# Mutating a minibinder against a bacterial solute-binding protein

The target is a bacterial solute-binding protein family 3/N-terminal domain-containing protein.

Target sequence: MKRLTGRSATIFAAVLLIAGCDRLPRDSAGALKKIESERQVRVGVAEHEPWVRWEGDRATGLEPELIEQWAQTLGARIVWRRDSVAELVKALHRREIDVLAAGLEETTPYAPEVAASQPYLEAPDREGKKTPRVIAATQGESALLFSLDRFLGQQDEAKLSQRLHELSQPAP

Starting binder: NDEEEKRELLIGAIEYSQRFRRKYRRFRRRAAAAGGDDEEIEEEAERFEERRERLIEALIDLLRYLLQ

Co-folded model of the target and the binder:
Amino acid sequence: MKRLTGRSATIFAAVLLIAGCDRLPRDSAGALKKIESERQVRVGVAEHEPWVRWEGDRATGLEPELIEQWAQTLGARIVWRRDSVAELVKALHRREIDVLAAGLEETTPYAPEVAASQPYLEAPDREGKKTPRVIAATQGESALLFSLDRFLGQQDEAKLSQRLHELSQPAP
Amino acid sequence: NDEEEKRELLIGAIEYSQRFRRKYRRFRRRAAAAGGDDEEIEEEAERFEERRERLIEALIDLLRYLLQ
């Protein structure tokens, strides 16, 4: 008797289970639904000029500007939280924030712990090398990630580069 | 509406995948033009492999949701 079909199905099921362990109990649209129904998105930022600047009770800079525009498409207000990147990654895991913005490079050491957008801009690091930049969301929240990624993908990279340059200039 | 939500998720997944494919095609053209032993090309290839794995994970999450 052939047992190939049973073994193939078992191996296939085991692979699927391994690939998705920390997402299994989650509604992959739950965070976005909550944002839309409550009209509120919780955004953690870490200071990283000109990407993010903290101004006491709100954030400014390139990424807060983008996130404000994205939140507007959802009809949502932003609740800002400023902390270190390490603390904000923990806050994502605890579902205390929905989005983390810090001018993150795609190669951030936290990449395995967040749901990062696809790169939305190539921008210089401190050595002048252009590196791909991402904004992060809660792992397992595919609807939230897709909404953010769609918005970022609609942006004109040349205009974002120009805006980043403007934000880098010292005030007269 | 449950059906509209699932439709929007599918549209999002399609757009996500299309953005990845465009960037990957551009990369493949640059890699072909560069010719061989290029460390920056190899590093970029590794980043694309990681992006591909994230794409697969996002698509698996979508499939789980649609099958509920």

All structures and binding effects here are computed predictions, not measurements.

## Step 1: A13E, R51K and R64Q

With A13E, R51K and R64Q, the binder scores far below the starting design. The model cannot place it reliably, so only the old contacts offer clues. In binder helix 1, A13 rests against target F146. In helix 2, R51 touches target P119 and forms a salt bridge with E106, while R64 lies against target G20 and L24. A charged glutamate facing a phenylalanine ring is a plausible problem, but the three mutations cannot be separated.

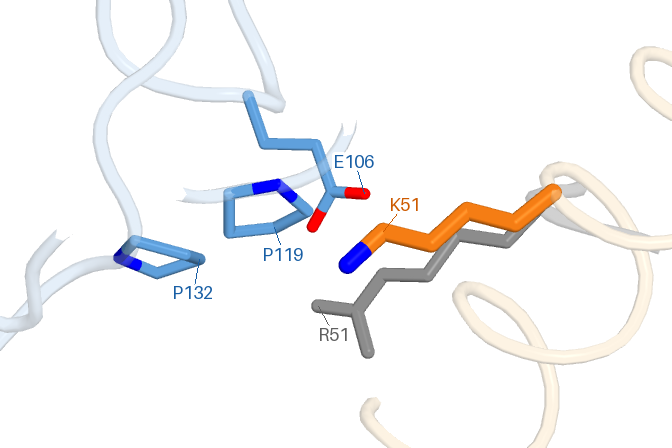
R51K overlaid on the earlier pose near target E106, P119 and P132, with the old side chain gray, the new one orange and target residues blue. Each close-up shows one of several predicted models, with close polar atoms joined by dashes; some don't hold up in repeat predictions, and the text doesn't count them.

## Step 2: R26E

R26E makes the modelled interaction stronger and is carried forward. Neither side chain at this helix 1 position makes lasting contact with the target. Nearby, binder K23 trades a hydrogen bond to the backbone of target P119 for a salt bridge with E157. The benefit may therefore be indirect, with the charge reversal altering where that lysine settles.

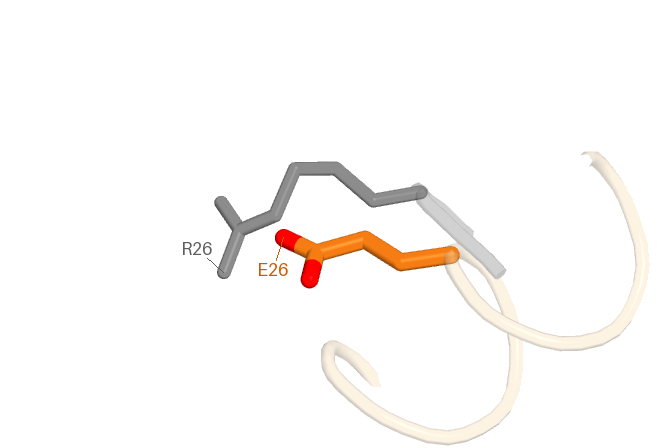
Binder mutation R26E, with no target residue close enough to draw.

## Step 3: R19N and I60R

Together, R19N and I60R are predicted to be very harmful, leaving no dependable pose. Binder R19, in helix 1, hydrogen-bonds to the backbone of target P119, pairs with D149 and touches G153. Asparagine has neither its reach nor its charge. I60 makes no lasting target contact, so losing the arginine is the more obvious suspect.

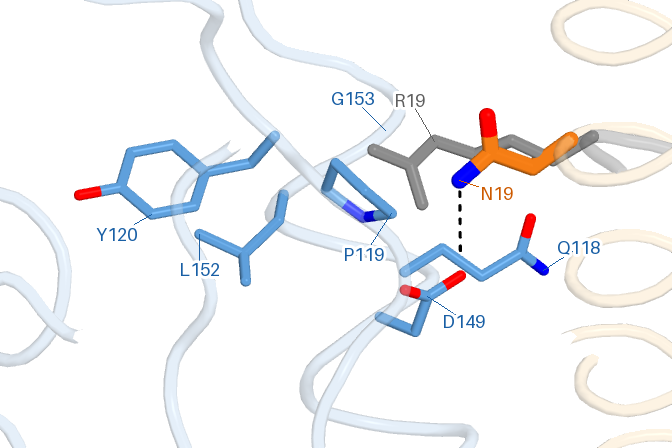
R19N near target Q118, P119, D149 and G153.

## Step 4: E5Q and I56G

The variant with E5Q and I56G scores below the best design so far. Early in helix 1, binder E5 lies against target K33, whereas the neutral glutamine hydrogen-bonds to E36. Position 56 stays clear of the target either way, but glycine tends to destabilize helices, so the cost could come from loosening helix 2.

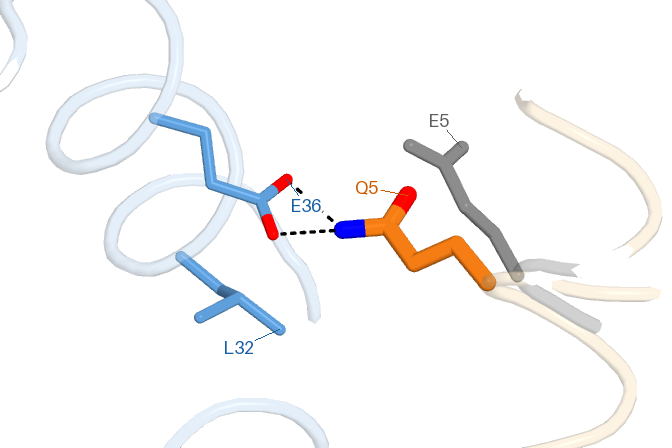
E5Q near target L32 and E36, with the old binder overlaid on the new pose.

## Step 5: R19M, R51F and A58V

By the model, R19M, R51F and A58V make the binder much less likely to bind, and its placement becomes uncertain. Hydrophobic side chains replace the arginines that pair with target D149 and E106, which probably leaves those acids without partners. Valine also adds a branched side chain to helix 2, where A58 only grazes target S142.

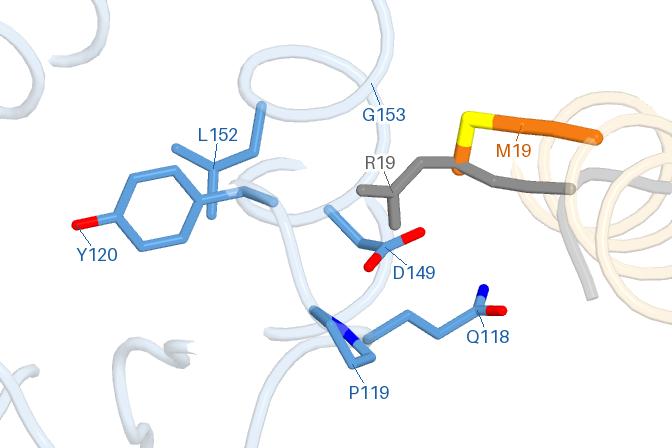
R19M overlaid on the earlier pose near target Q118, P119, D149 and G153.

## Step 6: E5D, F20Y and R64V

Combining E5D, F20Y and R64V is predicted to be helpful, and all three stay. Binder D5 forms a salt bridge with target K33, which E5 only touches in the preceding design. Position 20 keeps its backbone hydrogen bond to target Q118. Binder R64 sits near the similarly charged target R26, and valine removes that likely repulsion while nestling against target L24. The gain cannot be assigned to any one mutation.

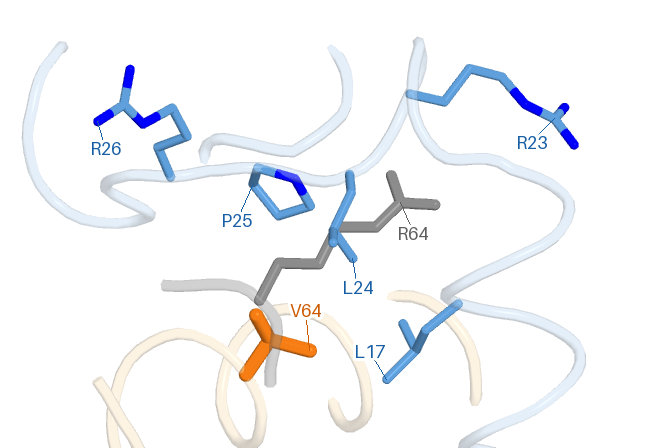
R64V near target R23, L24, P25 and R26.

## Step 7: G12N

G12N is predicted to be harmless but no improvement, so glycine stays. In helix 1, G12 just brushes target F146, while asparagine leans on that ring and hydrogen-bonds to R150. Binder R47 also gains a salt bridge with target E106, but D5 loses its own with K33. Added contacts need not add up to a better design.

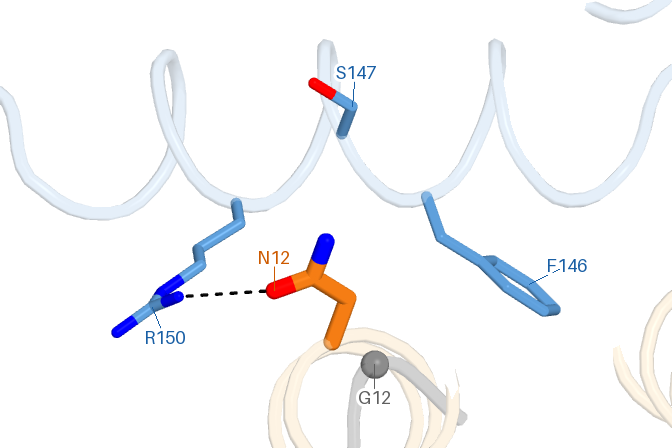
G12N near target F146, S147 and R150.

## Step 8: V64Y

The modelled interaction gets weaker with V64Y. The larger tyrosine leaves target L24 for A19, G20 and R23, and hydrogen-bonds to the backbone of G20. Over on helix 1, binder Y16 and Y20 lose their backbone hydrogen bonds to target Q118, although Y16 finds the backbone of A116. Accommodating the ring may disturb a more valuable part of the interface.

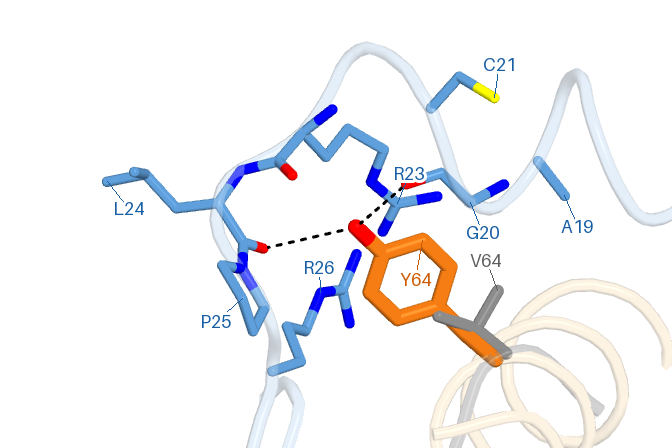
V64Y near target A19, G20, R23 and L24.

## Step 9: Y16F and A58L

With Y16F and A58L, the binder scores far above the best design so far and replaces it. F16 keeps the tyrosine's contacts with target Q118, L145, F146 and D149, including the backbone hydrogen bond, so the hydroxyl appears dispensable. On helix 2, A58 touches target F146, while leucine reaches L145. Binder L9 also gains contact with target S28 and S142, and Y65 with target R26.

Both mutations make the surface facing target L145 and F146 more hydrophobic. A better fit there is a reasonable explanation, though neither is tested alone.

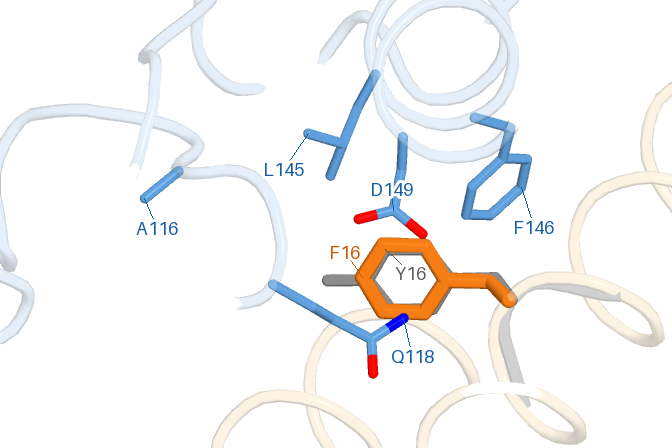
Y16F near target Q118, L145, F146 and D149.

## Step 10: D5S

D5S leaves the modelled interaction about as strong as before and is not kept. Serine gives up the salt bridge to target K33, and the binder shifts. Its L9 leaves target S28, S142 and A143, while its E8 pairs with target R150 and its E15 hydrogen-bonds to Q154. These new contacts may compensate, suggesting that the K33 bridge is optional.

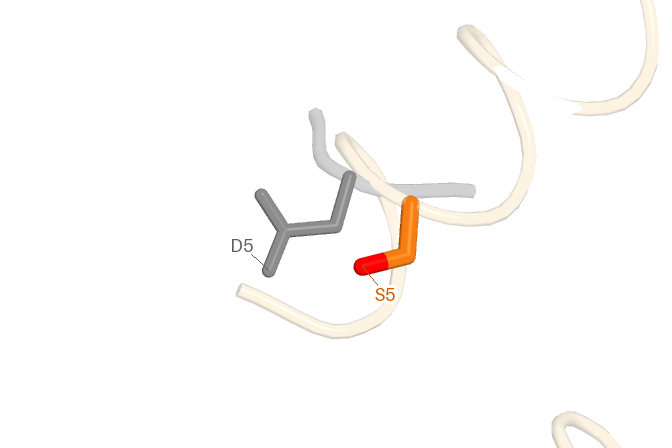
D5S with the old binder overlaid on the new pose and no target residue close enough to draw.

## Step 11: F16E and L58Y

The pair F16E and L58Y is predicted to be severely harmful, and no convincing complex emerges. Both original residues lie against target L145. Glutamate would put a negative charge beside that hydrophobic patch and near target D149, while tyrosine may be too bulky for the leucine's space. Either could account for the loss.

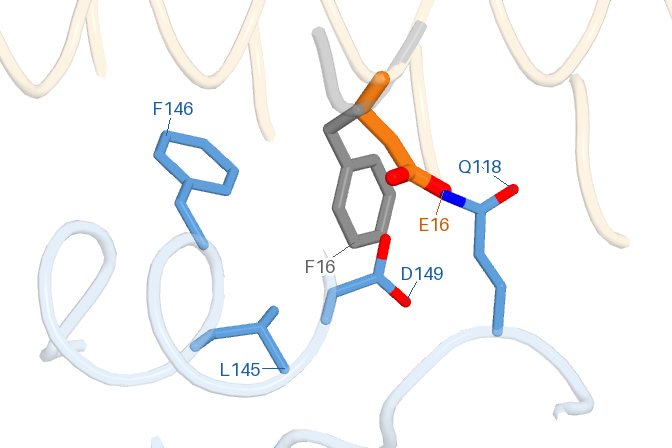
F16E overlaid on the earlier pose near target Q118, L145, F146 and D149.

## Step 12: R19T and R47Y

R19T with R47Y makes the modelled interaction much weaker. Threonine still touches target Q118, but loses the arginine's salt bridge to D149, its contact with G153 and its hydrogen bonds to the Q118 and P119 backbone. On helix 2, R47 only skims target E106 and P132, whereas tyrosine rests on T107 and P132. That packing, even with a new bridge from binder D61 to target R23, apparently cannot make up for losing R19.

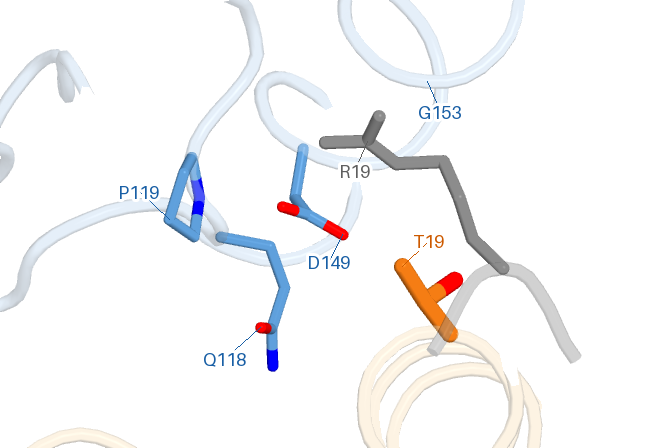
R19T near target Q118, P119, D149 and G153.

## Step 13: E43G and L62K

Introducing E43G and L62K makes binding far less likely, by the model, with no trustworthy pose. Binder E43 hardly reaches target K129, and L62 only grazes F146, so lost contacts explain little. Glycine may destabilize helix 2, or a lysine may be unwelcome beside the target's aromatic ring.

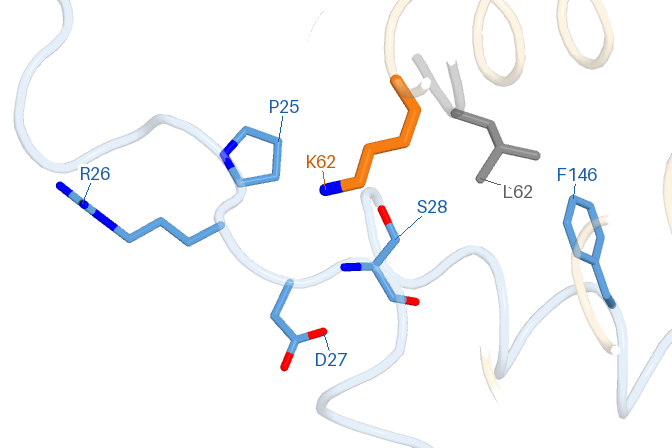
L62K overlaid on the earlier pose near target R26, D27, S28 and F146.

## Step 14: K23L

On its own, K23L scores far below the best design so far, and the model no longer settles on a pose. Binder K23 forms a salt bridge with target E157, which leucine cannot do. This single mutation is good evidence that the lysine matters, probably through its charge.

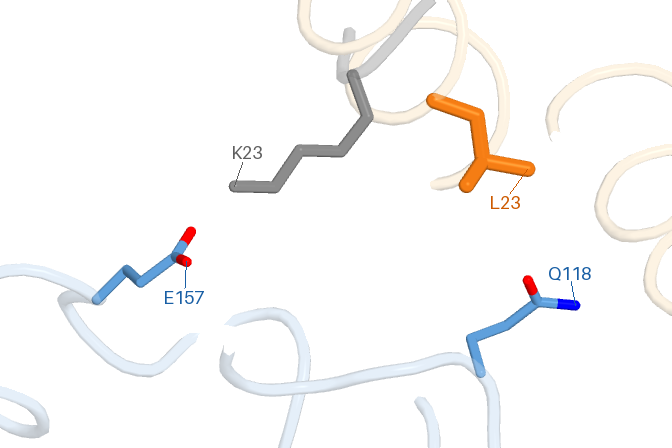
K23L near target Q118 and E157.

## Step 15: E43Q

Predicted binding is essentially unchanged by E43Q, so glutamate stays. Both side chains sit just within reach of target K129. Elsewhere, binder L58 and L62 gain contact with target F146, while E15 stops packing against R150. The negative charge at position 43 seems to contribute little.

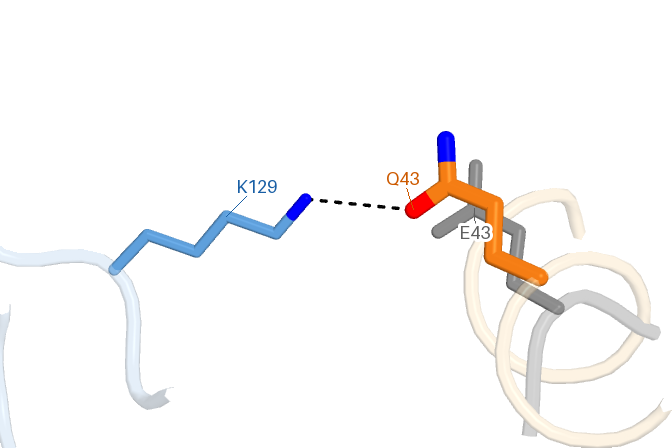
E43Q near target K129.

## Step 16: Y20N and R54L

The modelled interaction gets much weaker with Y20N and R54L. Asparagine preserves the backbone hydrogen bond from position 20 to target Q118. On helix 2, however, leucine loses R54's salt bridge to target E106 and finds no other partner. That is the clearest loss, although removing the aromatic ring at position 20 may also hurt.

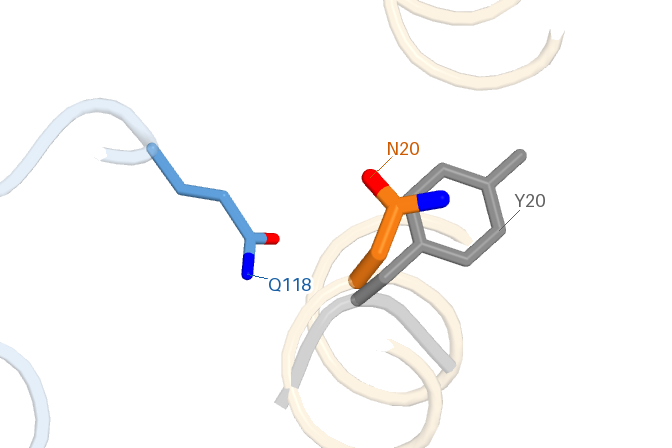
Y20N near target Q118.

## The resulting design

The best design overall comes from step 9 and carries E5D, Y16F, F20Y, R26E, A58L and R64V. It scores far above the starting binder, with a confidently predicted interface.

Final binder: NDEEDKRELLIGAIEFSQRYRRKYREFRRRAAAAGGDDEEIEEEAERFEERRERLIELLIDLLVYLLQ

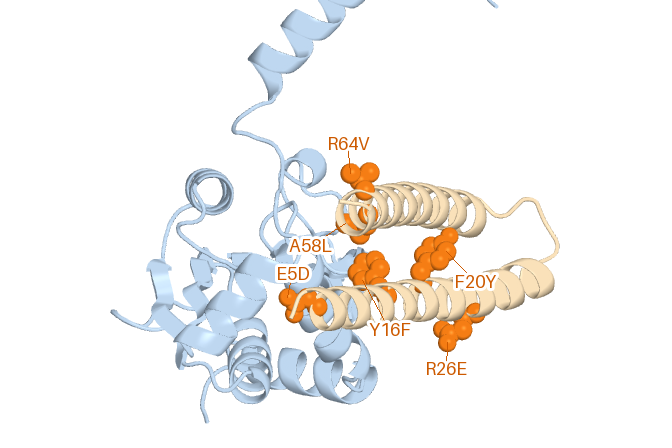
The final complex, with the target pale blue, the binder pale orange and the mutated side chains as orange spheres.

## What this target wants from a binder

The predictions favor a hydrophobic center against target L145 and F146, supplied by binder L9, A13, F16 and L58. Phenylalanine at 16 and leucine at 58 work well together, and the backbone at positions 16 and 20 should stay within hydrogen-bonding reach of target Q118.

Around that center, they favor long, positive side chains facing the target's acids: R19 for D149, K23 for E157, and R51 and R54 for E106. Only K23 is tested alone, but every variant replacing one of these scores far lower. Binder E15 pairs with target R150, Y65 lies along the target's R26 to S28 loop, and D5 adds an apparently dispensable bridge to K33.

The model argues against neutralizing those basic residues and against tyrosine in place of V64. More tentatively, it disfavors charges near the hydrophobic patch and new glycines in helix 2.